Target, a bacterial acetyltransferase: MSEPTITDVPEQHRYEISVDGVRAGLAAYHDSGDQRDFHHTEIDKAFGGQGLASKLIAYALADTKAAGKQIVPSCSFVEAYVAKHPEYAAQ

Starting antibody Fv, numbered sequentially along each chain: VH: EVQLVESGGGLVKPGGSLKLSCAASGFTFSDYRMSWVRQSPEKRLEWVATILQVAVYIYYPDSVKGRFTISRDNAKNTLYLQMSSLRSDDTAIYYCTREGGFEDPRAYWGQGTILTVSS VL: DIVVTQSPKFMSTSAGDRVSITCKARQDIYIDLNWYQQKPGQSPKLLIYRASNRNTGVPDRFTGSGSGTDFTLTISSVQSEDVADYFCQQHYGTQLTFGAGTKLELK

Predicted complex (target, then binder):
Amino acid sequence: MSEPTITDVPEQHRYEISVDGVRAGLAAYHDSGDQRDFHHTEIDKAFGGQGLASKLIAYALADTKAAGKQIVPSCSFVEAYVAKHPEYAAQ
Amino acid sequence: EVQLVESGGGLVKPGGSLKLSCAASGFTFSDYRMSWVRQSPEKRLEWVATILQVAVYIYYPDSVKGRFTISRDNAKNTLYLQMSSLRSDDTAIYYCTREGGFEDPRAYWGQGTILTVSS
Amino acid sequence: DIVVTQSPKFMSTSAGDRVSITCKARQDIYIDLNWYQQKPGQSPKLLIYRASNRNTGVPDRFTGSGSGTDFTLTISSVQSEDVADYFCQQHYGTQLTFGAGTKLELK
Repeated sequence: MSEPTITDVPEQHRYEISVDGVRAGLAAYHDSGDQRDFHHTEIDKAFGGQGLASKLIAYALADTKAAGKQIVPSCSFVEAYVAKHPEYAAQ
Repeated sequence: EVQLVESGGGLVKPGGSLKLSCAASGFTFSDYRMSWVRQSPEKRLEWVATILQVAVYIYYPDSVKGRFTISRDNAKNTLYLQMSSLRSDDTAIYYCTREGGFEDPRAYWGQGTILTVSS
Repeated sequence: DIVVTQSPKFMSTSAGDRVSITCKARQDIYIDLNWYQQKPGQSPKLLIYRASNRNTGVPDRFTGSGSGTDFTLTISSVQSEDVADYFCQQHYGTQLTFGAGTKLELK
């Protein structure tokens, strides 16, 4: 089973997750000041049921925090994740 | 069965204050973002405030920013709207809404509570 | 603000007719659009969620379609109990915006 690859694609304002060189999903964001707003998450139907959304969001939020940006969890997937991982909540 | 019951509406003079409450039941309150939406006498629906599961995340339109404060008490399953500096154009039916979430994408609305701002 | 434009404002039709109400968003909102029905003295009732999913108890004659910016609510055979106001509502991100409404009446 191939491990997914997750990359930030700043030119497209999103993180992407790929499996075997095929893009399986994305987490779109909008930066404003010191905030990164995650407003849309999607996983291609062909890749559903594999926990890829959780892996994508885990990577994206860790990367965003490491960059010193505040996370705004507009998307419901990201909101649920932040509720369970309060270290990513804004203060 | 999801239930949302608003209370606290009434008649208030311009410049006055009032606090609305919404009692929630039939779902895990802390798992859902909540909103207030109002309906004017002309039947126009307008979003008023949103608070996420994580209560530090709060959003308002410009029309009420600085005058209204949304809050939630997850231990009491209750949503609040504190309103101040009320104006005649705040007159409306105020609805408590549960937005769709990850587990259940359906929105739910309460019956509404009436606020009238009049001299 | 994600403006949504609903048309028509008013619709007068005959029982049994097929009618359509449109909602256009200024930007791509994916499928994050709800349709509501409201009768006098009642709160809005959810008909369709996520553009095309019929809520529990909603008759088959109500169909939601579309994605992105263009959305349609279709009533395939209007009945007397369908006389009401109809609203679309987007929920992309944290802001909510509503269409101006459509009043449906029978001739």

All structures and outcomes here were predicted computationally, and none was checked by experiment.

## Mutant 1

The predicted effect of heavy-chain R33T/light-chain G93V on binding was strongly unfavorable. Heavy-chain Arg33 had formed a salt bridge with target Glu79 and a hydrogen bond to the target's Ser74 backbone, while light-chain Gly93 only grazed that serine. The mutant could not be placed reliably. Threonine lacks arginine's charge and reach, a plausible cause, though the valine may have contributed. The starting design remained the incumbent.

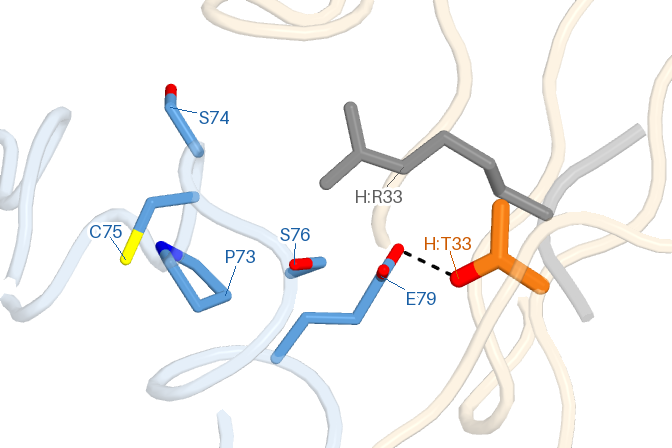
Heavy-chain R33T, with the old side chain gray, the new one orange, and target residues including Ser74 and Glu79 blue. Only one of the repeated predictions is pictured each time, with dashes for its possible hydrogen bonds; the discussion ignores those that don't recur across predictions.

## Mutant 2

For modelled binding, heavy-chain Y57F/Y59H was highly detrimental. Heavy-chain Tyr57 had hydrogen-bonded to the backbone of target Ile71 and Ala90 and rested against Pro73, Ala89 and Ala90; heavy-chain Tyr59 merely brushed target Val72. No dependable complex emerged. Phenylalanine keeps the ring but lacks the hydroxyl, suggesting that those hydrogen bonds mattered, although neither mutation was tested alone.

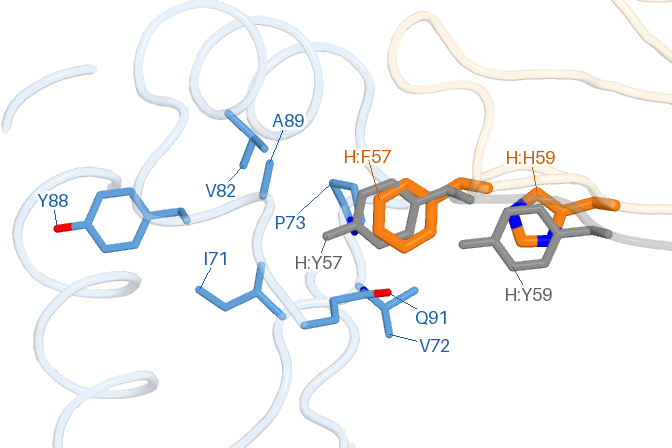
Heavy-chain Y57F/Y59H beside target Ile71, Val72, Pro73 and Ala89.

## Mutant 3

Heavy-chain Q53Y/light-chain Y92Q was expected to lower affinity sharply. Heavy-chain Gln53 had lain against Glu79 and Ala83 on a target helix, bonding to Glu79 through its own backbone. Light-chain Tyr92 had hydrogen-bonded to target His39 and contacted both His39 and His40. With two patches altered and no trustworthy structure, the loss could not be assigned to either.

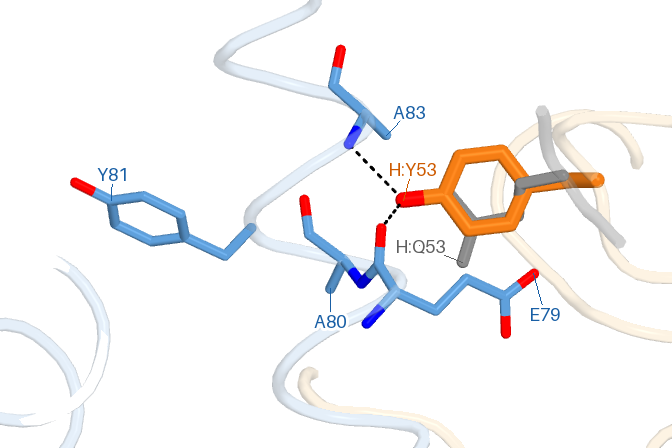
Heavy-chain Q53Y near target Glu79, Ala80 and Ala83.

## Mutant 4

Heavy-chain L52R/light-chain Y30L had a very unfavorable computed effect on binding. Heavy-chain Leu52 had sat against target Pro73 and Glu79, and light-chain Tyr30 against target His40. The new binding geometry was uncertain. Burying a charge beside the proline could have been costly, as could removing an aromatic partner from the histidine.

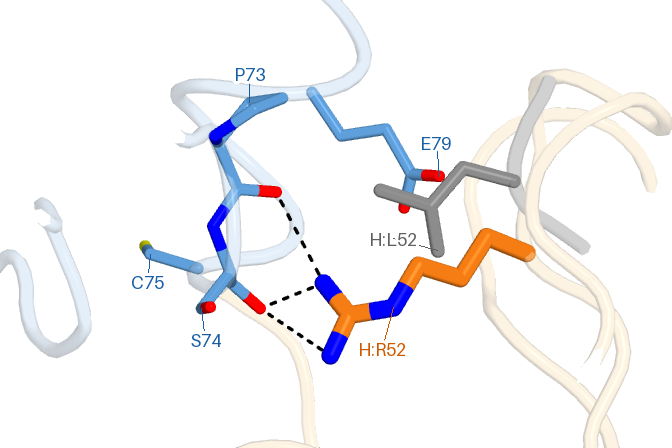
Heavy-chain L52R with target Pro73, Ser74, Cys75 and Glu79.

## Mutant 5

Heavy-chain Q53E was severely detrimental to predicted binding. Glutamate is close to glutamine in shape and could still offer the backbone hydrogen bond, but it would put a negative charge beside target Glu79. Repulsion was therefore the likely explanation, though there was no reliable structure to show it.

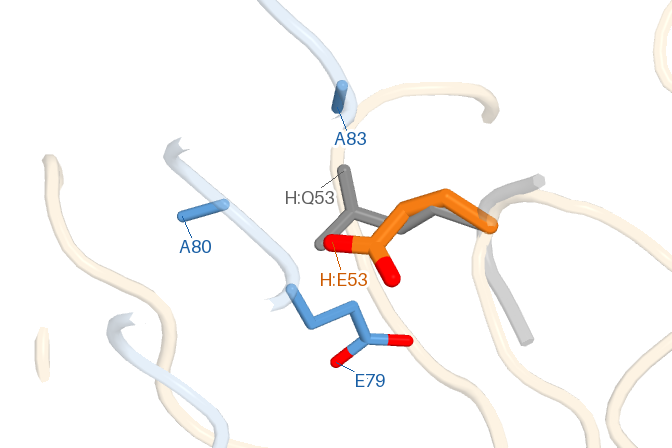
Heavy-chain Q53E beside target Glu79, Ala80 and Ala83.

## Mutant 6

Light-chain D32Y/G93L was expected to raise affinity. Light-chain Asp32 had made no consistent contact, whereas Tyr32 lay against target His40 and hydrogen-bonded to it. Light-chain Leu93 reached target His39, where glycine had only skimmed Ser74. Both larger side chains apparently filled unused space around the histidines, so neither took sole credit. This mutant became the incumbent.

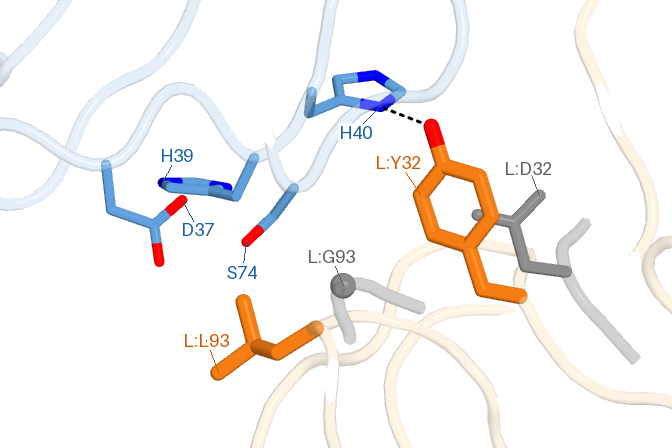
Light-chain D32Y/G93L with target Asp37, His39, His40 and Ser74.

## Mutant 7

The modelled effect of heavy-chain R33V/Q53R on binding was heavily unfavorable. In the incumbent, heavy-chain Arg33 bonded to the backbone of target Pro73 and Ser74 and paired with Glu79, which heavy-chain Gln53 also touched. The mutant found no convincing placement. Valine can supply none of those polar side-chain interactions, and an arginine at position 53 apparently could not compensate.

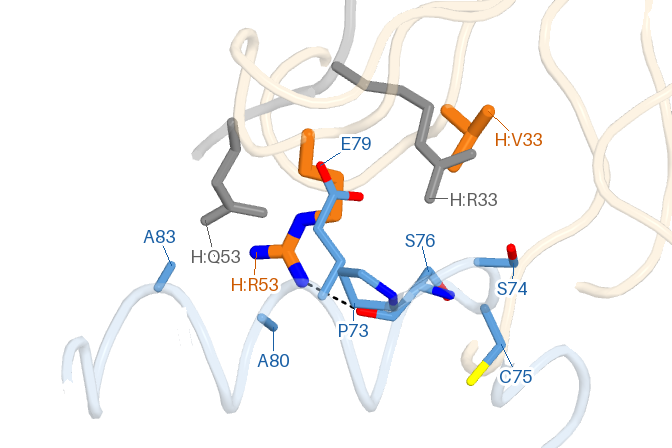
Heavy-chain R33V/Q53R near target Pro73, Ser74, Glu79 and Ala83.

## Mutant 8

For computed binding, heavy-chain Y57T/G101A was very detrimental. Threonine has a hydroxyl but was probably too short to reach the backbone of target Ile71 and Ala90 as tyrosine had. Heavy-chain Gly101 had lightly touched target Ser76, so an added methyl might also have crowded that spot. The structure was too uncertain to decide.

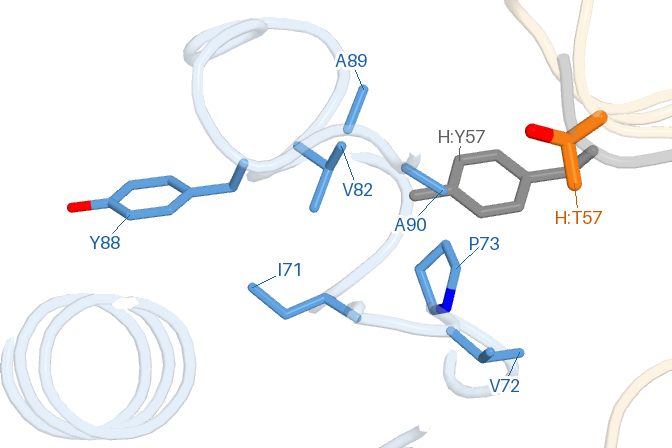
Heavy-chain Y57T laid onto the incumbent's pose, with target Ile71, Pro73, Ala89 and Ala90.

## Mutant 9

Heavy-chain Y57L/F102M was expected to reduce affinity greatly. It removed two heavy-chain rings: Tyr57 from around target Pro73, and Phe102 from target Phe77. No credible complex resulted. Both replacements were hydrophobic, but leucine cannot reproduce tyrosine's hydrogen bonds, which may explain part of the loss.

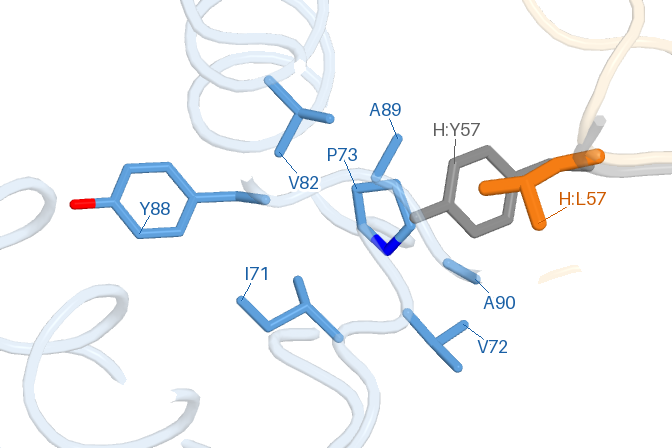
Heavy-chain Y57L superimposed on the incumbent's pose, near target Ile71, Pro73 and Ala90.

## Mutant 10

Heavy-chain F102L/light-chain Y92N had roughly no effect on predicted binding. Heavy-chain Leu102 kept the contact with target Phe77. Light-chain Asn92 gave up tyrosine's packing against target His39 but hydrogen-bonded to that residue's backbone. Neither ring seemed essential when a hydrophobic contact and a polar link survived. The mutations were not carried forward.

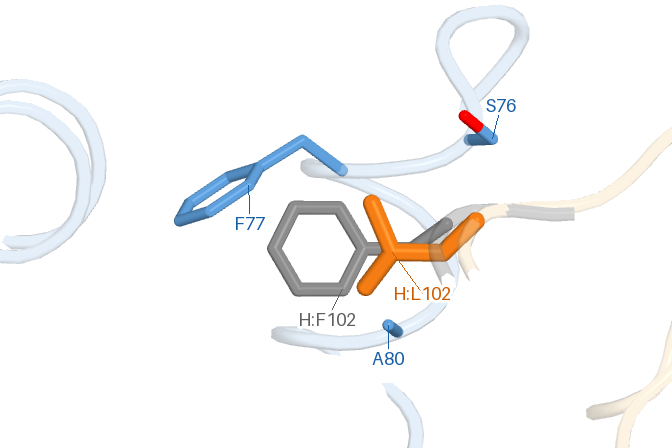
Heavy-chain F102L beside target Ser76, Phe77 and Ala80.

## Mutant 11

Heavy-chain Y57L/light-chain Y30L was deeply detrimental to modelled binding. Heavy-chain Tyr57 had tied down the target backbone at Ile71 and Ala90, while light-chain Tyr30 covered target His39 and His40. Leucine offers neither a flat ring nor a hydroxyl, so both sites may have suffered; the mutant's position on the target was unresolved.

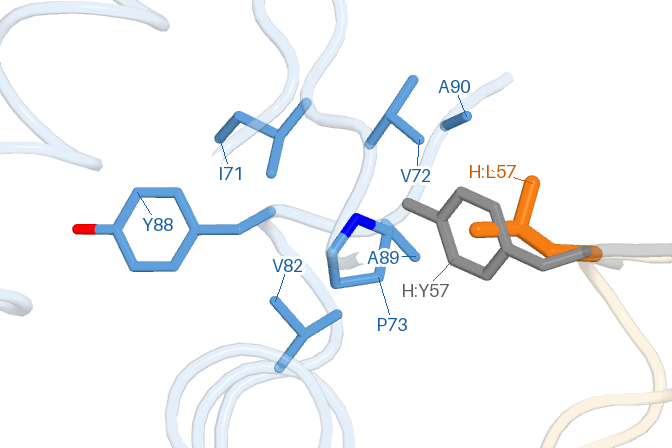
Heavy-chain Y57L overlaid on the incumbent's pose, with target Ile71, Pro73, Ala89 and Ala90.

## Mutant 12

Light-chain I29E was expected to increase affinity. Isoleucine had made no persistent contact, and glutamate only just reached target Arg14, but the surroundings changed. Light-chain Tyr30 gained target Leu26 and Ala28, and light-chain Leu93 gained target His30. Meanwhile, light-chain Tyr32 kept only its hydrogen bond to target His40, and light-chain Tyr92 lost both its bond and its packing with target His39.

Attraction to the arginine or a resettling of the loop may have helped, though no salt bridge appeared. This mutant became the incumbent.

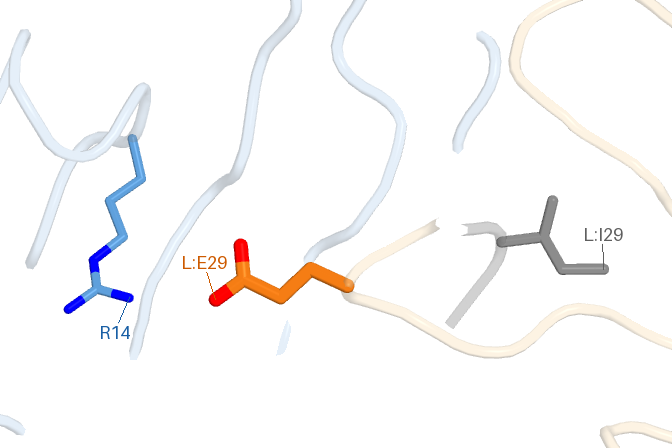
Light-chain I29E near target Arg14, with the previous binder laid onto the new pose.

## Mutant 13

The computed effect of heavy-chain Y57E on binding was strongly unfavorable. This single mutation isolated the tyrosine, and left no reliable complex. Glutamate probably failed because it cannot donate hydrogen bonds to backbone carbonyls and brings a charge to the nonpolar surface of target Pro73, Ala89 and Ala90.

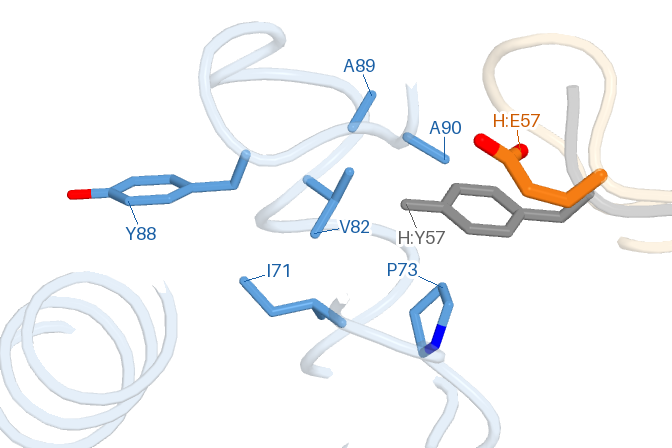
Heavy-chain Y57E placed on the incumbent's pose, beside target Ile71, Pro73, Ala89 and Ala90.

## Mutant 14

For predicted binding, light-chain Y32R/L93A was highly detrimental. Light-chain Arg32 bonded to the backbone of target His39, replacing tyrosine's bond to His40. Light-chain Leu93 had nestled against target His30, Asp37 and His39, with its backbone bonded to Ser74; alanine only grazed Asp37 and Ser74. Light-chain Tyr30 also lost target Leu26. Reduced packing was a likely cause, though the arginine could have shared the blame.

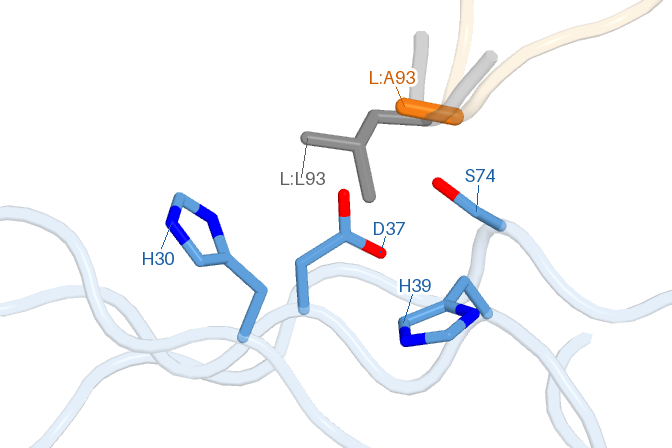
Light-chain L93A with target His30, Asp37, His39 and Ser74.

## Mutant 15

Heavy-chain F102E/light-chain L93I was expected to lower affinity steeply. Heavy-chain Glu102 stayed against target Phe77 and added hydrogen bonds to Ser76 and the Phe77 backbone. Light-chain Ile93, however, retained only target His39. Light-chain Tyr30 lost target Leu26 and Ala28, and heavy-chain Arg33 lost its bond to target Pro73. The new bonds seemingly could not repay the cost of a partly buried charge, isoleucine's different branching, or both.

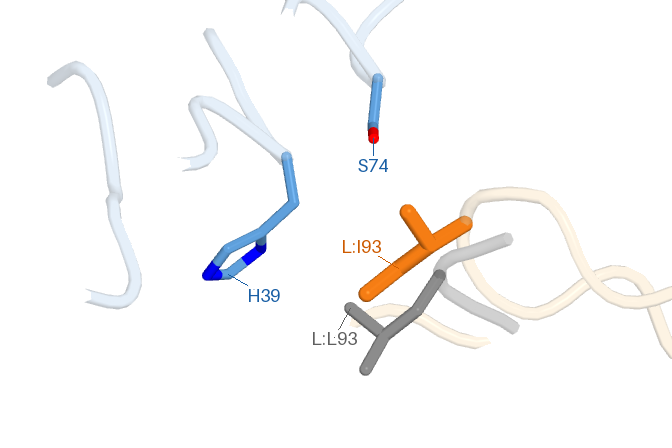
Light-chain L93I near target His39 and Ser74, with the incumbent laid onto the new pose.

## Mutant 16

Heavy-chain L52Y/Q53R had a favorable predicted effect on binding. Heavy-chain Tyr52 kept leucine's contacts with target Pro73 and Glu79 and added Ser74. Heavy-chain Arg53 preserved the backbone bond to target Glu79 and the packing on Glu79 and Ala83, and also reached Ala80. Heavy-chain Phe102 gained contact with target Ala80 and a bond from its backbone to Ser76.

Broader packing and a positive charge near the target glutamate plausibly helped, although the two contributions were not separated. This mutant became the incumbent.

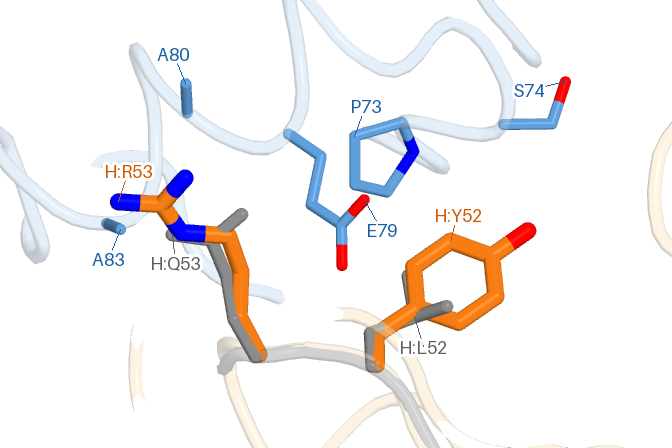
Heavy-chain L52Y/Q53R with target Pro73, Ser74, Glu79, Ala80 and Ala83.

## What the predictions favored

The best design combined heavy-chain L52Y/Q53R with light-chain I29E/D32Y/G93L. Its interface was confidently modelled, and it was predicted to bind far better than the start.

Final sequence: VH: EVQLVESGGGLVKPGGSLKLSCAASGFTFSDYRMSWVRQSPEKRLEWVATIYRVAVYIYYPDSVKGRFTISRDNAKNTLYLQMSSLRSDDTAIYYCTREGGFEDPRAYWGQGTILTVSS VL: DIVVTQSPKFMSTSAGDRVSITCKARQDEYIYLNWYQQKPGQSPKLLIYRASNRNTGVPDRFTGSGSGTDFTLTISSVQSEDVADYFCQQHYLTQLTFGAGTKLELK

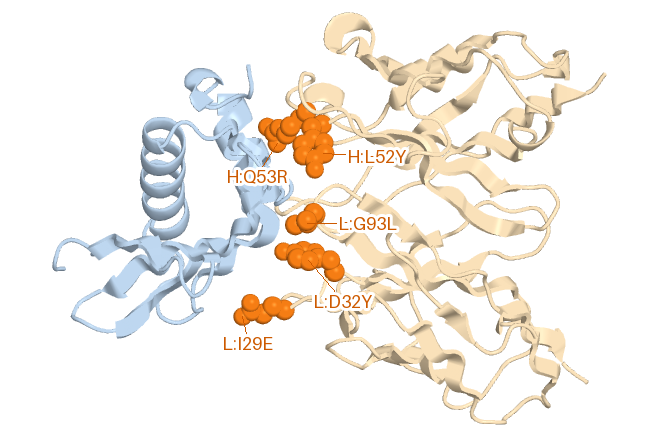
The final complex, with the target pale blue, the binder pale orange and the mutated side chains as orange spheres.

On the heavy chain, the predictions favored Arg33 to pair with target Glu79 and grip the nearby backbone, and Tyr57 to offer a ring and hydroxyl between target Ile71 and Ala90. Every mutant replacing either fared far worse, though Arg33 was never changed alone. Heavy-chain Tyr52 and Arg53 together suited the surface from target Pro73 to Ala83. Heavy-chain position 102 appeared to accept phenylalanine or leucine against target Phe77.

On the light chain, they favored Tyr30, Tyr32 and Leu93 around target His39 and His40, with Glu29 near target Arg14; light-chain position 92 seemed more forgiving. The clearest thing to avoid was glutamate at heavy-chain position 53 or 57. Paired mutations also argued against leucine at light-chain position 30, and against shrinking or rebranching light-chain Leu93.